Biochemist: A helical surface keeps most of its backbone hydrogen bonds to itself, so a binder has to work with greasy and charged side chains lying close together, plus whatever backbone is exposed. How does a nanobody manage that on this bacterial four helix bundle protein?

The target is: MSRRGFKDLIAWQKAKDLAVKIYRITGNGALSKDFGMRDQLCRSAVSIASNLAEGDERDTDKDAVRFFFIAKGSLAELRTQLLICCEVRLLNQSDYEHFEADCATLAKIIGSLIKFRQKAGRDGRRESSRDREQA

The starting nanobody is: EVQLVESGGGLVQPGRSLTLSCAASGFTDDGYLMGWYRQAPGKQRELVAAIVGSFGYYIDSVRGRFTISRDNAKNSIYLQMNSLRPEDTALYYCARADFYYLIESSFPYWGQGTQVTVSS

Backbone model:
């Protein structure tokens, strides 16, 4: 595992792209004037990509999974913040729906990545049944 | 038996468009990483685009011109290729990954390829 760069991880590519989009949307319109929410959104979005990169650089699958769960937590934080922004009209419904779809896709990718690394850490690679939602 | 079957290749003039299709069968799960690779004569095979869920990834040379998409009901992915150039001439392969990494060794499943030729 140790010869891949974290940029080859599709979850990282998606998380980085999402963070760039968050920076762009928070630089315009009503969100650009709500400094507190803007700061929270940007920090949450960057944290997802950062923790994915850090997890991929860890020696063991167990350590990697720990960071992937932190990324998953930051993603849940971002999804919460985006919904709040929509309900208080800082973000229109169409933009919210686009971001929520992106977040849902990323959550599935991170979940599959965690499941894959947990299998590798337990006893080598094997096809396995279901993912845990919270794990 | 896992099968990936590409179609839609052909001979086209520069500036024109093509849509490649890849039908997948024998897979029991959805939403895994799939992609398009291409190999020009005398060159190494290179990733062109990849998709997972609704997220499409592209190499720089095709970004803005190519669009990867999927249809879950048909277990198919597509590559819409616009503004084709002679340097896009290659055998295009559909591939599916075991892992969520954008490296060729992560893709154990391959189609036989469909030829795209961009020439005057």
């Amino acid at each position: 595992m140790s010869r891949r760069g974290f940029k080859d991880l599709i979850a990282w590519q998606k998380a980085k792209d999402l963070a760039v989009k968050i920076y762009r949307i928070t630089g315009n319109g009503a969100l650009s004037k709500d400094f507190g929410m803007r700061d929270q959104l940007c920090r949450s979005a960057v944290s997802i990509a950062s923790n994915l990169a850090e997890g991929d650089e860890r020696d063991t699958d167990k350590d990697a999974v720990r960071f992937f769960f932190i990324a998953k937590g930051s993603l849940a934080e971002l999804r919460t913040q985006l919904l709040i922004c929509c309900e208080v009209r800082l973000l229109n419904q169409s933009d919210y729906e686009h971001f929520e779809a992106d977040c849902a896709t990323l959550a599935k990718i991170i979940g599959s990545l965690i499941k894959f690394r947990q299998k590798a850490g337990r006893d080598g690679r094997r096809e396995s049944s279901r993912d845990r939602e919270q794990a | 038996e896992v099968q990936l079957v590409e179609s839609g290749g052909g001979l086209v003039q520069p500036g024109r468009s093509l849509t490649l299709s890849c039908a997948a069968s024998g897979f029991t799960d959805d939403g895994y990483l799939m992609g398009w690779y291409r190999q020009a004569p005398g060159k190494q095979r290179e990733l062109v685009a990849a998709i997972v869920g609704s997220f499409g990834y592209y190499i720089d040379s095709v970004r803005g011109r190519f669009t990867i998409s999927r249809d879950n009901a048909k277990n198919s992915i597509y590559l819409q290729m616009n503004s084709l150039r002679p340097e896009d001439t290659a055998l295009y392969y559909c591939a599916r990954a075991d892992f969520y990494y954008l490296i060729e060794s992560s893709f154990p499943y391959w189609g036989q390829g469909t030829q795209v030729t961009v020439s005057s």

Structural biologist: It begins with CDR2 and CDR3 gathered around target I10. The structures are computed, so every effect on binding is a prediction, not a measurement. Numbering is sequential along each chain, with no antibody scheme. Mutated residues are the binder's, and their contact partners are the target's. Each design is built on, and compared with, the best so far: the incumbent.

Biochemist: Take D98W with Y100N, in CDR3. D98 grazes target R125, while Y100 lies against I10, I109 and S112 and forms a backbone hydrogen bond with I10. What happens?

Structural biologist: The design ranks far lower, with no reliable binding pose. Asparagine keeps the backbone groups, but the tyrosine ring may be what holds them in place. The added tryptophan could also contribute.

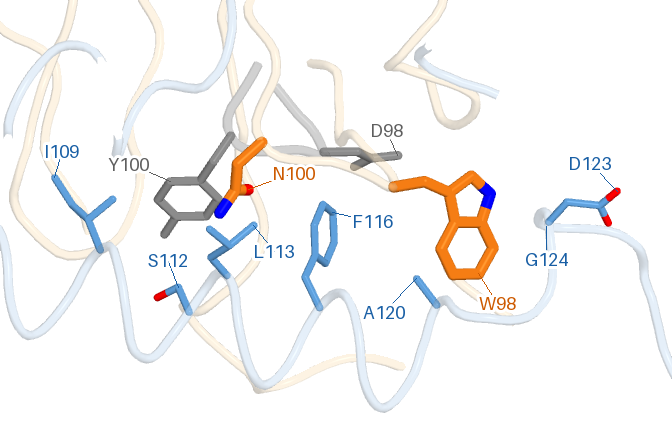
Y100N and D98W near target I109, S112 and F116, with old side chains gray, new ones orange and target residues blue. In every panel, a dashed line is a polar contact in that particular model; a bond that most other predictions lack is treated as absent in the text.

Biochemist: What about S54G with Y101I? S54, in CDR2, only brushes target T105. Y101 sits against R4, D8, L9 and D56, hydrogen bonding to D56 and R117.

Structural biologist: That ranks far lower, and the nanobody cannot be placed with confidence. An isoleucine side chain cannot make those hydrogen bonds, a plausible cost, though glycine may also loosen CDR2.

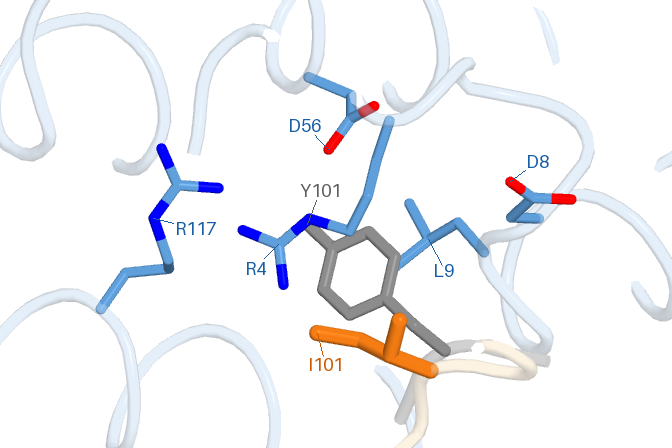
Y101I laid onto the incumbent's pose, with target R4, D8, L9, D56 and R117.

Biochemist: And Y57D, F99L and Y101F together? Y57 touches target Q13, F99 meets F116 and R125, and Y101 bonds to D56 and R117.

Structural biologist: Far lower, with no dependable complex to inspect. Phenylalanine lacks the hydroxyl that bonds to the target, but I cannot separate that loss from the other two mutations.

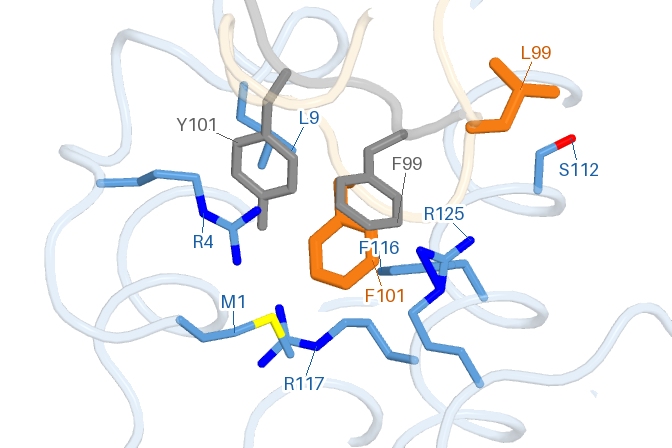
Y101F and F99L overlaid on the incumbent's pose, near target R4, F116, R117 and R125.

Biochemist: Suppose F99G comes alone, removing the ring that rests against target F116 and R125.

Structural biologist: It ranks far higher and becomes the incumbent. G99 hardly reaches F116, and binder Y100 gives up its packing against I10 while keeping the backbone bond. Those losses don't explain the gain. Perhaps glycine relieves crowding or lets CDR3 bend more comfortably.

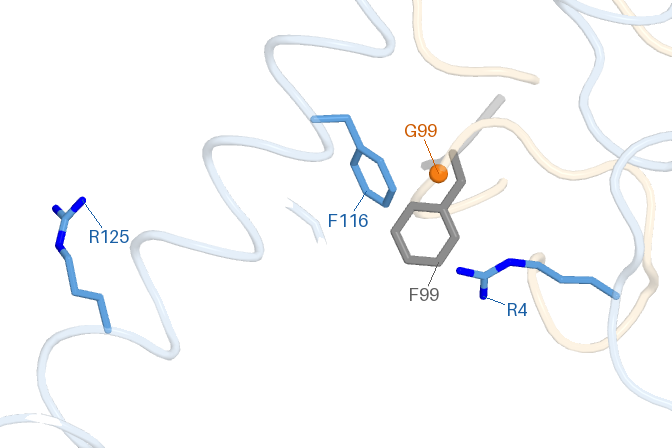
F99G with target R4, F116 and R125.

Biochemist: With G99 carried forward, how do V52S, F55Y and Y101L fare? V52 and F55 both contact target I10 and I109, F55 also meets K14, and Y101 still bonds to D56 and R117.

Structural biologist: They rank far lower, leaving the pose uncertain. The mutations add polarity beside two target isoleucines and remove it beside an aspartate. Either mismatch could matter.

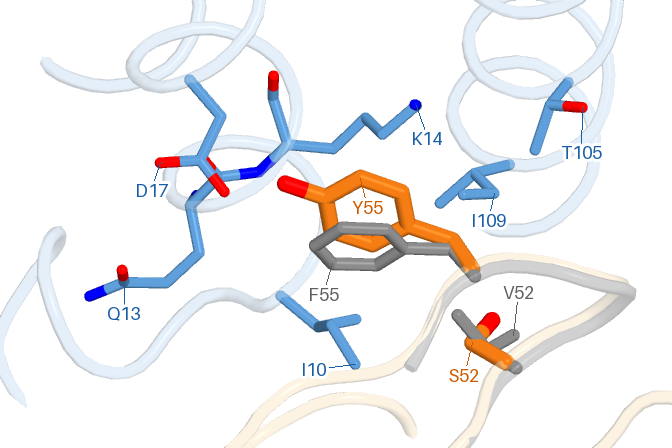
F55Y and V52S placed on the incumbent's pose, near target I10, K14 and I109.

Biochemist: Consider Y100H, Y101F and I103L. Y100 now leans on target S112, L113 and F116, Y101 reaches D56 and R117, and I103 touches R4.

Structural biologist: Conservative as they look, the design ranks far lower and has no trustworthy placement. I suspect the missing hydroxyl at 101 or the smaller, more polar ring at 100.

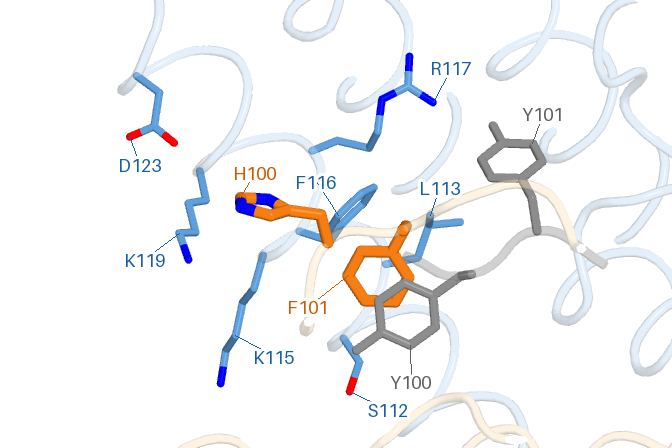
Y101F and Y100H on the incumbent's pose, with target S112, L113, F116 and R117.

Biochemist: In CDR2, what follows from F55P and Y57N? F55 covers target I10, K14 and I109, and Y57 rests on Q13.

Structural biologist: This one ranks lower. The P55 backbone and N57 both hydrogen bond to K14, N57 touches I10, and binder S106 gains a bond to R4. However, binder S54 loses its bond to T105, Y101 its bond to R117, and L102 its packing against D8. The new polar contacts apparently don't repay these losses and the missing rings.

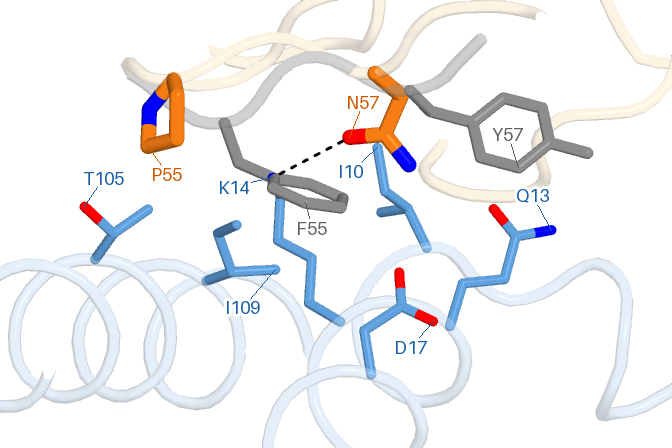
F55P and Y57N with target I10, Q13, K14 and I109.

Biochemist: How about F55V with Y100R? That changes the ring on target I10, K14 and I109, and the ring on S112, L113 and F116.

Structural biologist: The pair ranks far lower, and no convincing pose emerges. Valine has less reach, and arginine brings charge to a largely nonpolar patch, so both may erode the packing.

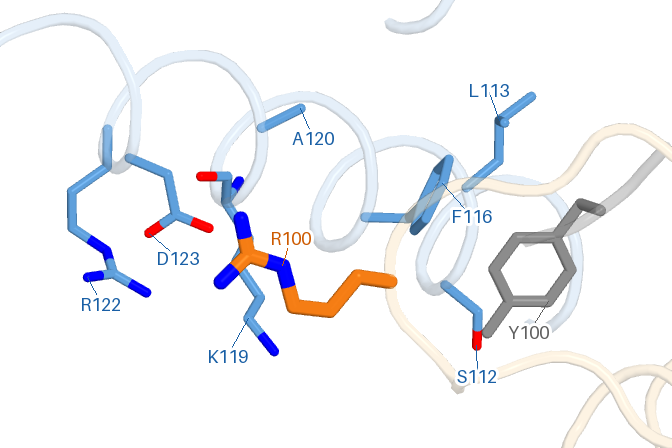
Y100R superimposed on the incumbent's pose, beside target S112, L113 and F116.

Biochemist: What of V52L with Y101W? V52 touches target I10 and I109. Y101 lies against R4, D8 and L9 and bonds to D56 and R117.

Structural biologist: It ranks higher, making a new incumbent. L52 contacts the same isoleucines. W101 retains R4, D8, L9 and the D56 hydrogen bond, loses the R117 bond, and reaches L113 and F116. Tryptophan offers a broader ring that still donates a hydrogen bond, while leucine may fill its space better. Either could supply the gain.

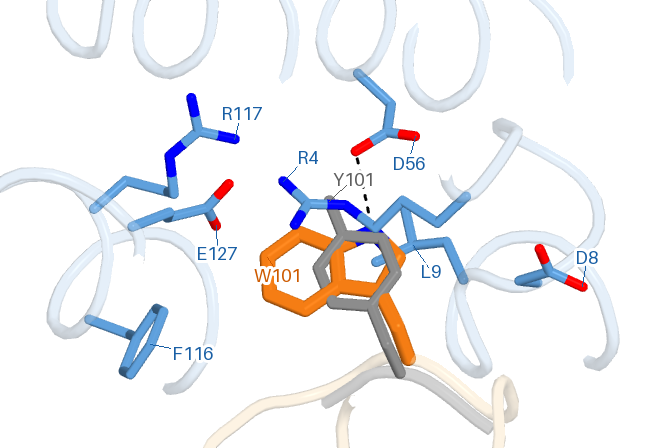
Y101W among target R4, D8, L9, D56, F116 and R117.

Biochemist: Then W101E alone, replacing that ring and its bond to target D56?

Structural biologist: The design ranks far lower, without a credible pose. Here the position responsible is clear. Glutamate probably suffers both from losing the ring's packing and from bringing negative charge near target D8 and D56.

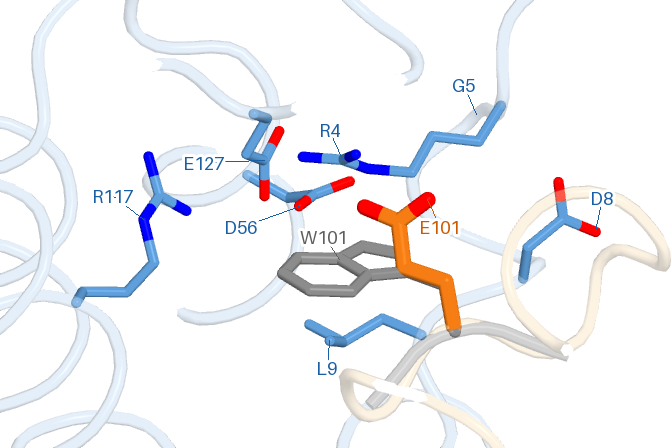
W101E laid onto the incumbent's pose, near target R4, D8, D56 and R117.

Biochemist: Where do F55I, Y57T and I103V land? F55 currently spans target I10, Q13, K14 and I109, with Y57 on Q13 and I103 on R4.

Structural biologist: Far lower. I55 contacts T105 and I109, T57 just skims K14, and V103 meets R4 and D8. Binder W101 gains packing against D56, but S54 loses its T105 bond and L102 its D8 packing. The shorter, branched CDR2 side chains seem unable to cover the helix bearing target I10 and Q13.

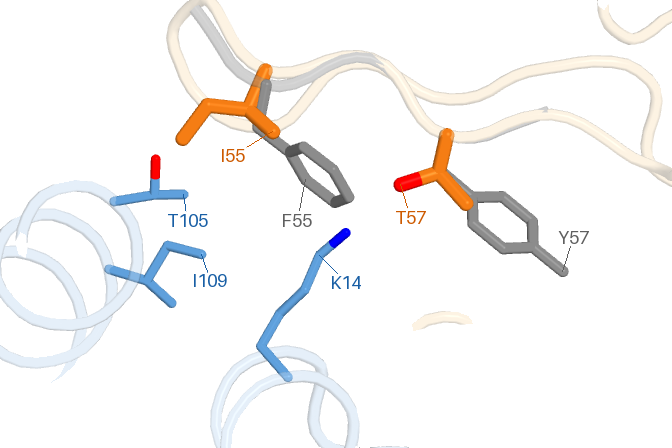
F55I and Y57T near target K14, T105 and I109, with the old binder laid onto the new pose.

Biochemist: And D98E with Y100R? D98 has only a glancing contact with target F116, whereas Y100 lies along S112, L113 and F116.

Structural biologist: It ranks far lower, and its pose is unresolved. Y100R recurs with a different partner mutation and the same outcome, which casts suspicion on it without isolating it.

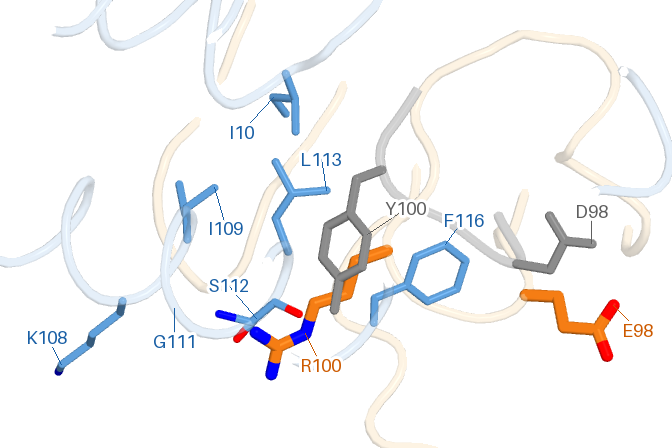
Y100R and D98E on the incumbent's pose, with target I10, S112, L113 and F116.

Biochemist: Take L52D, W101Y and S105F. L52 contacts target I10 and I109, W101 bonds to D56 amid its packing partners, and binder S105 has no consistent contact.

Structural biologist: That combination ranks far lower, with no reliable arrangement. Tyrosine serves at 101 in earlier incumbents, so I would look first to the aspartate, which is costly to bury against isoleucines. S105F may contribute too.

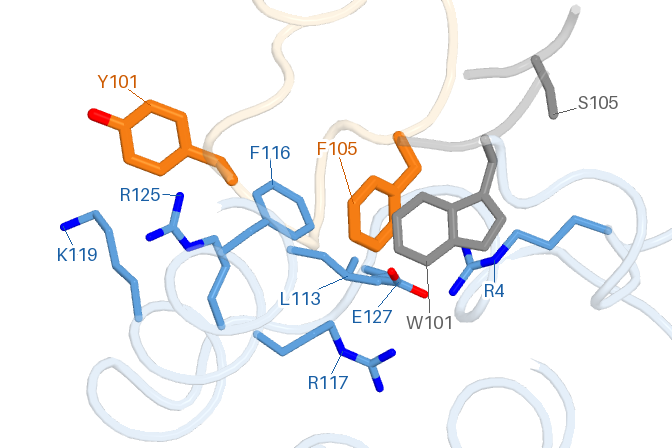
W101Y and S105F overlaid on the incumbent's pose, near target R4, L113, F116 and R117.

Biochemist: What about L33I, G53F and W101R? L33, in CDR1, grazes target I10, and G53 has no stable partner. W101 meets R4, D8, L9, L113 and F116 and bonds to D56.

Structural biologist: This ranks higher and takes over as incumbent. I33 settles against I10, and F53 against K108 and I109. R101 touches D8 and L9, hydrogen bonds to the G5 backbone and forms a salt bridge with D56. It also sits near the like charge of R117, and binder L102 loses its D8 packing. The added packing and charge pairing presumably outweigh those costs, though no single mutation can claim the credit.

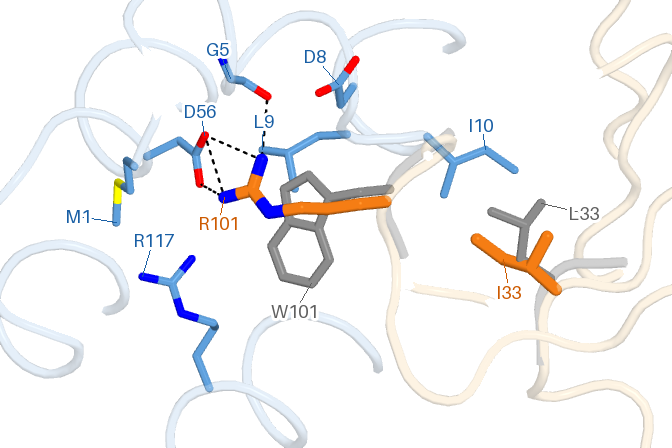
W101R and L33I with target G5, D8, L9, I10, D56 and R117.

Biochemist: From there, how do Y32D, R101L and L102Y compare? Y32 has no lasting contact, R101 pairs with target D56, and L102 touches I10 while bonding backbone to backbone with D8.

Structural biologist: They rank far lower, and the placement is too uncertain to read. Leucine cannot replace the salt bridge, and tyrosine might crowd the backbone pairing. The role of Y32D is unclear.

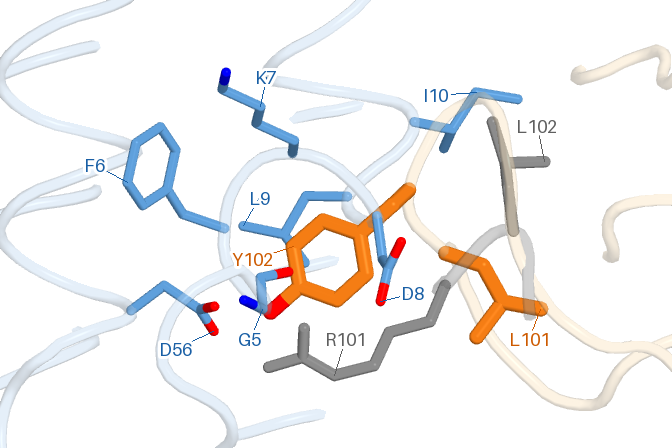
R101L and L102Y placed on the incumbent's pose, beside target G5, D8, I10 and D56.

Biochemist: And G31R with I33V, in CDR1? G31 makes no regular contact, and I33 rests against target I10.

Structural biologist: The design ranks about level, so the incumbent stays. R31 finds no steady partner, V33 still reaches I10, and binder Y100 regains packing there. The smaller branched side chain seems sufficient.

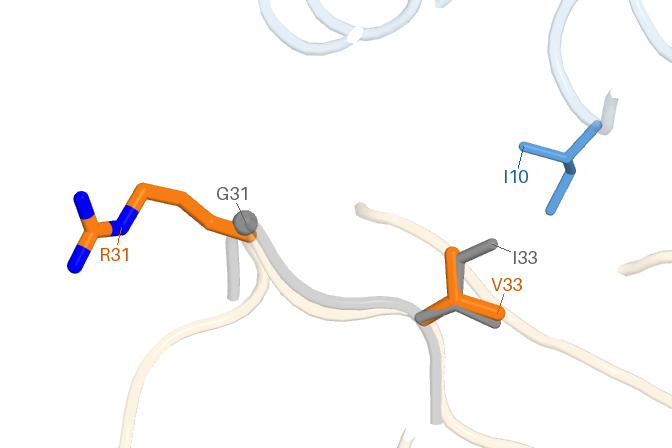
I33V and G31R with target I10.

Biochemist: What does D98R do, reversing the charge of a residue that merely brushes target F116?

Structural biologist: The ranking is essentially unchanged, and the incumbent keeps D98. Arginine makes the same marginal contact, suggesting that charge matters little here.

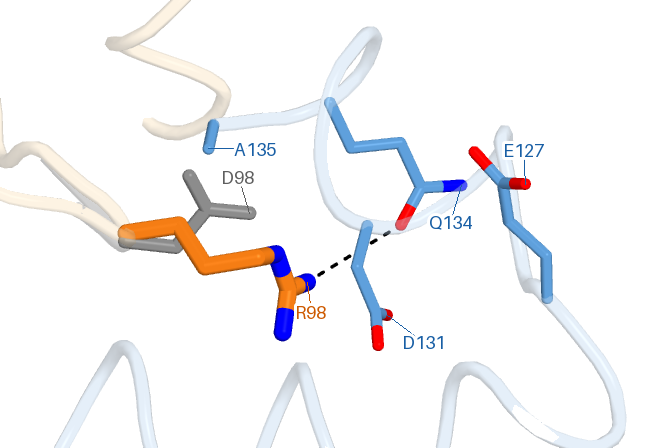
D98R with target E127, D131, Q134 and A135.

Biochemist: Which design stands highest overall?

Structural biologist: The one carrying L33I, V52L, G53F, F99G and Y101R relative to the start. It ranks far higher than the starting nanobody, and its interface is predicted with confidence.

Its sequence is: EVQLVESGGGLVQPGRSLTLSCAASGFTDDGYIMGWYRQAPGKQRELVAAILFSFGYYIDSVRGRFTISRDNAKNSIYLQMNSLRPEDTALYYCARADGYRLIESSFPYWGQGTQVTVSS

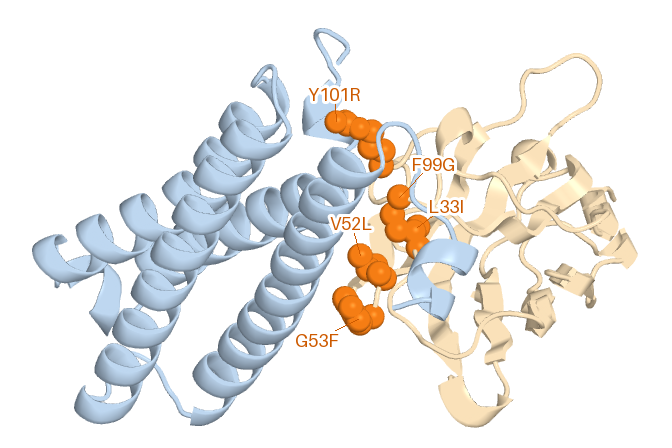
The whole final complex, with the target pale blue, the binder pale orange and side chains that differ from the start as orange spheres.

Biochemist: So what does this target want from a binder?

Structural biologist: The predictions favor a nonpolar cover over target I10 and I109, with aliphatic side chains at binder positions 33 and 52 and aromatic rings at 53 and 55. Alongside, binder Y57 rests on Q13 and S54 hydrogen bonds to T105. In CDR3, they favor glycine at 99, tyrosine at 100 against target S112, L113 and F116, and backbone bonds from binder Y100 and L102 to target I10 and D8. Position 101 appears to want a large side chain that donates a hydrogen bond to target D56, as tyrosine, tryptophan and arginine can. Binder positions 31 and 98 look tolerant of arginine.

The clearest thing to avoid is glutamate at 101. With less certainty, because those mutations come in groups, the predictions also disfavor purely nonpolar side chains at 101, polar ones at 52, replacing Y100, and shrinking the rings at 55 and 57.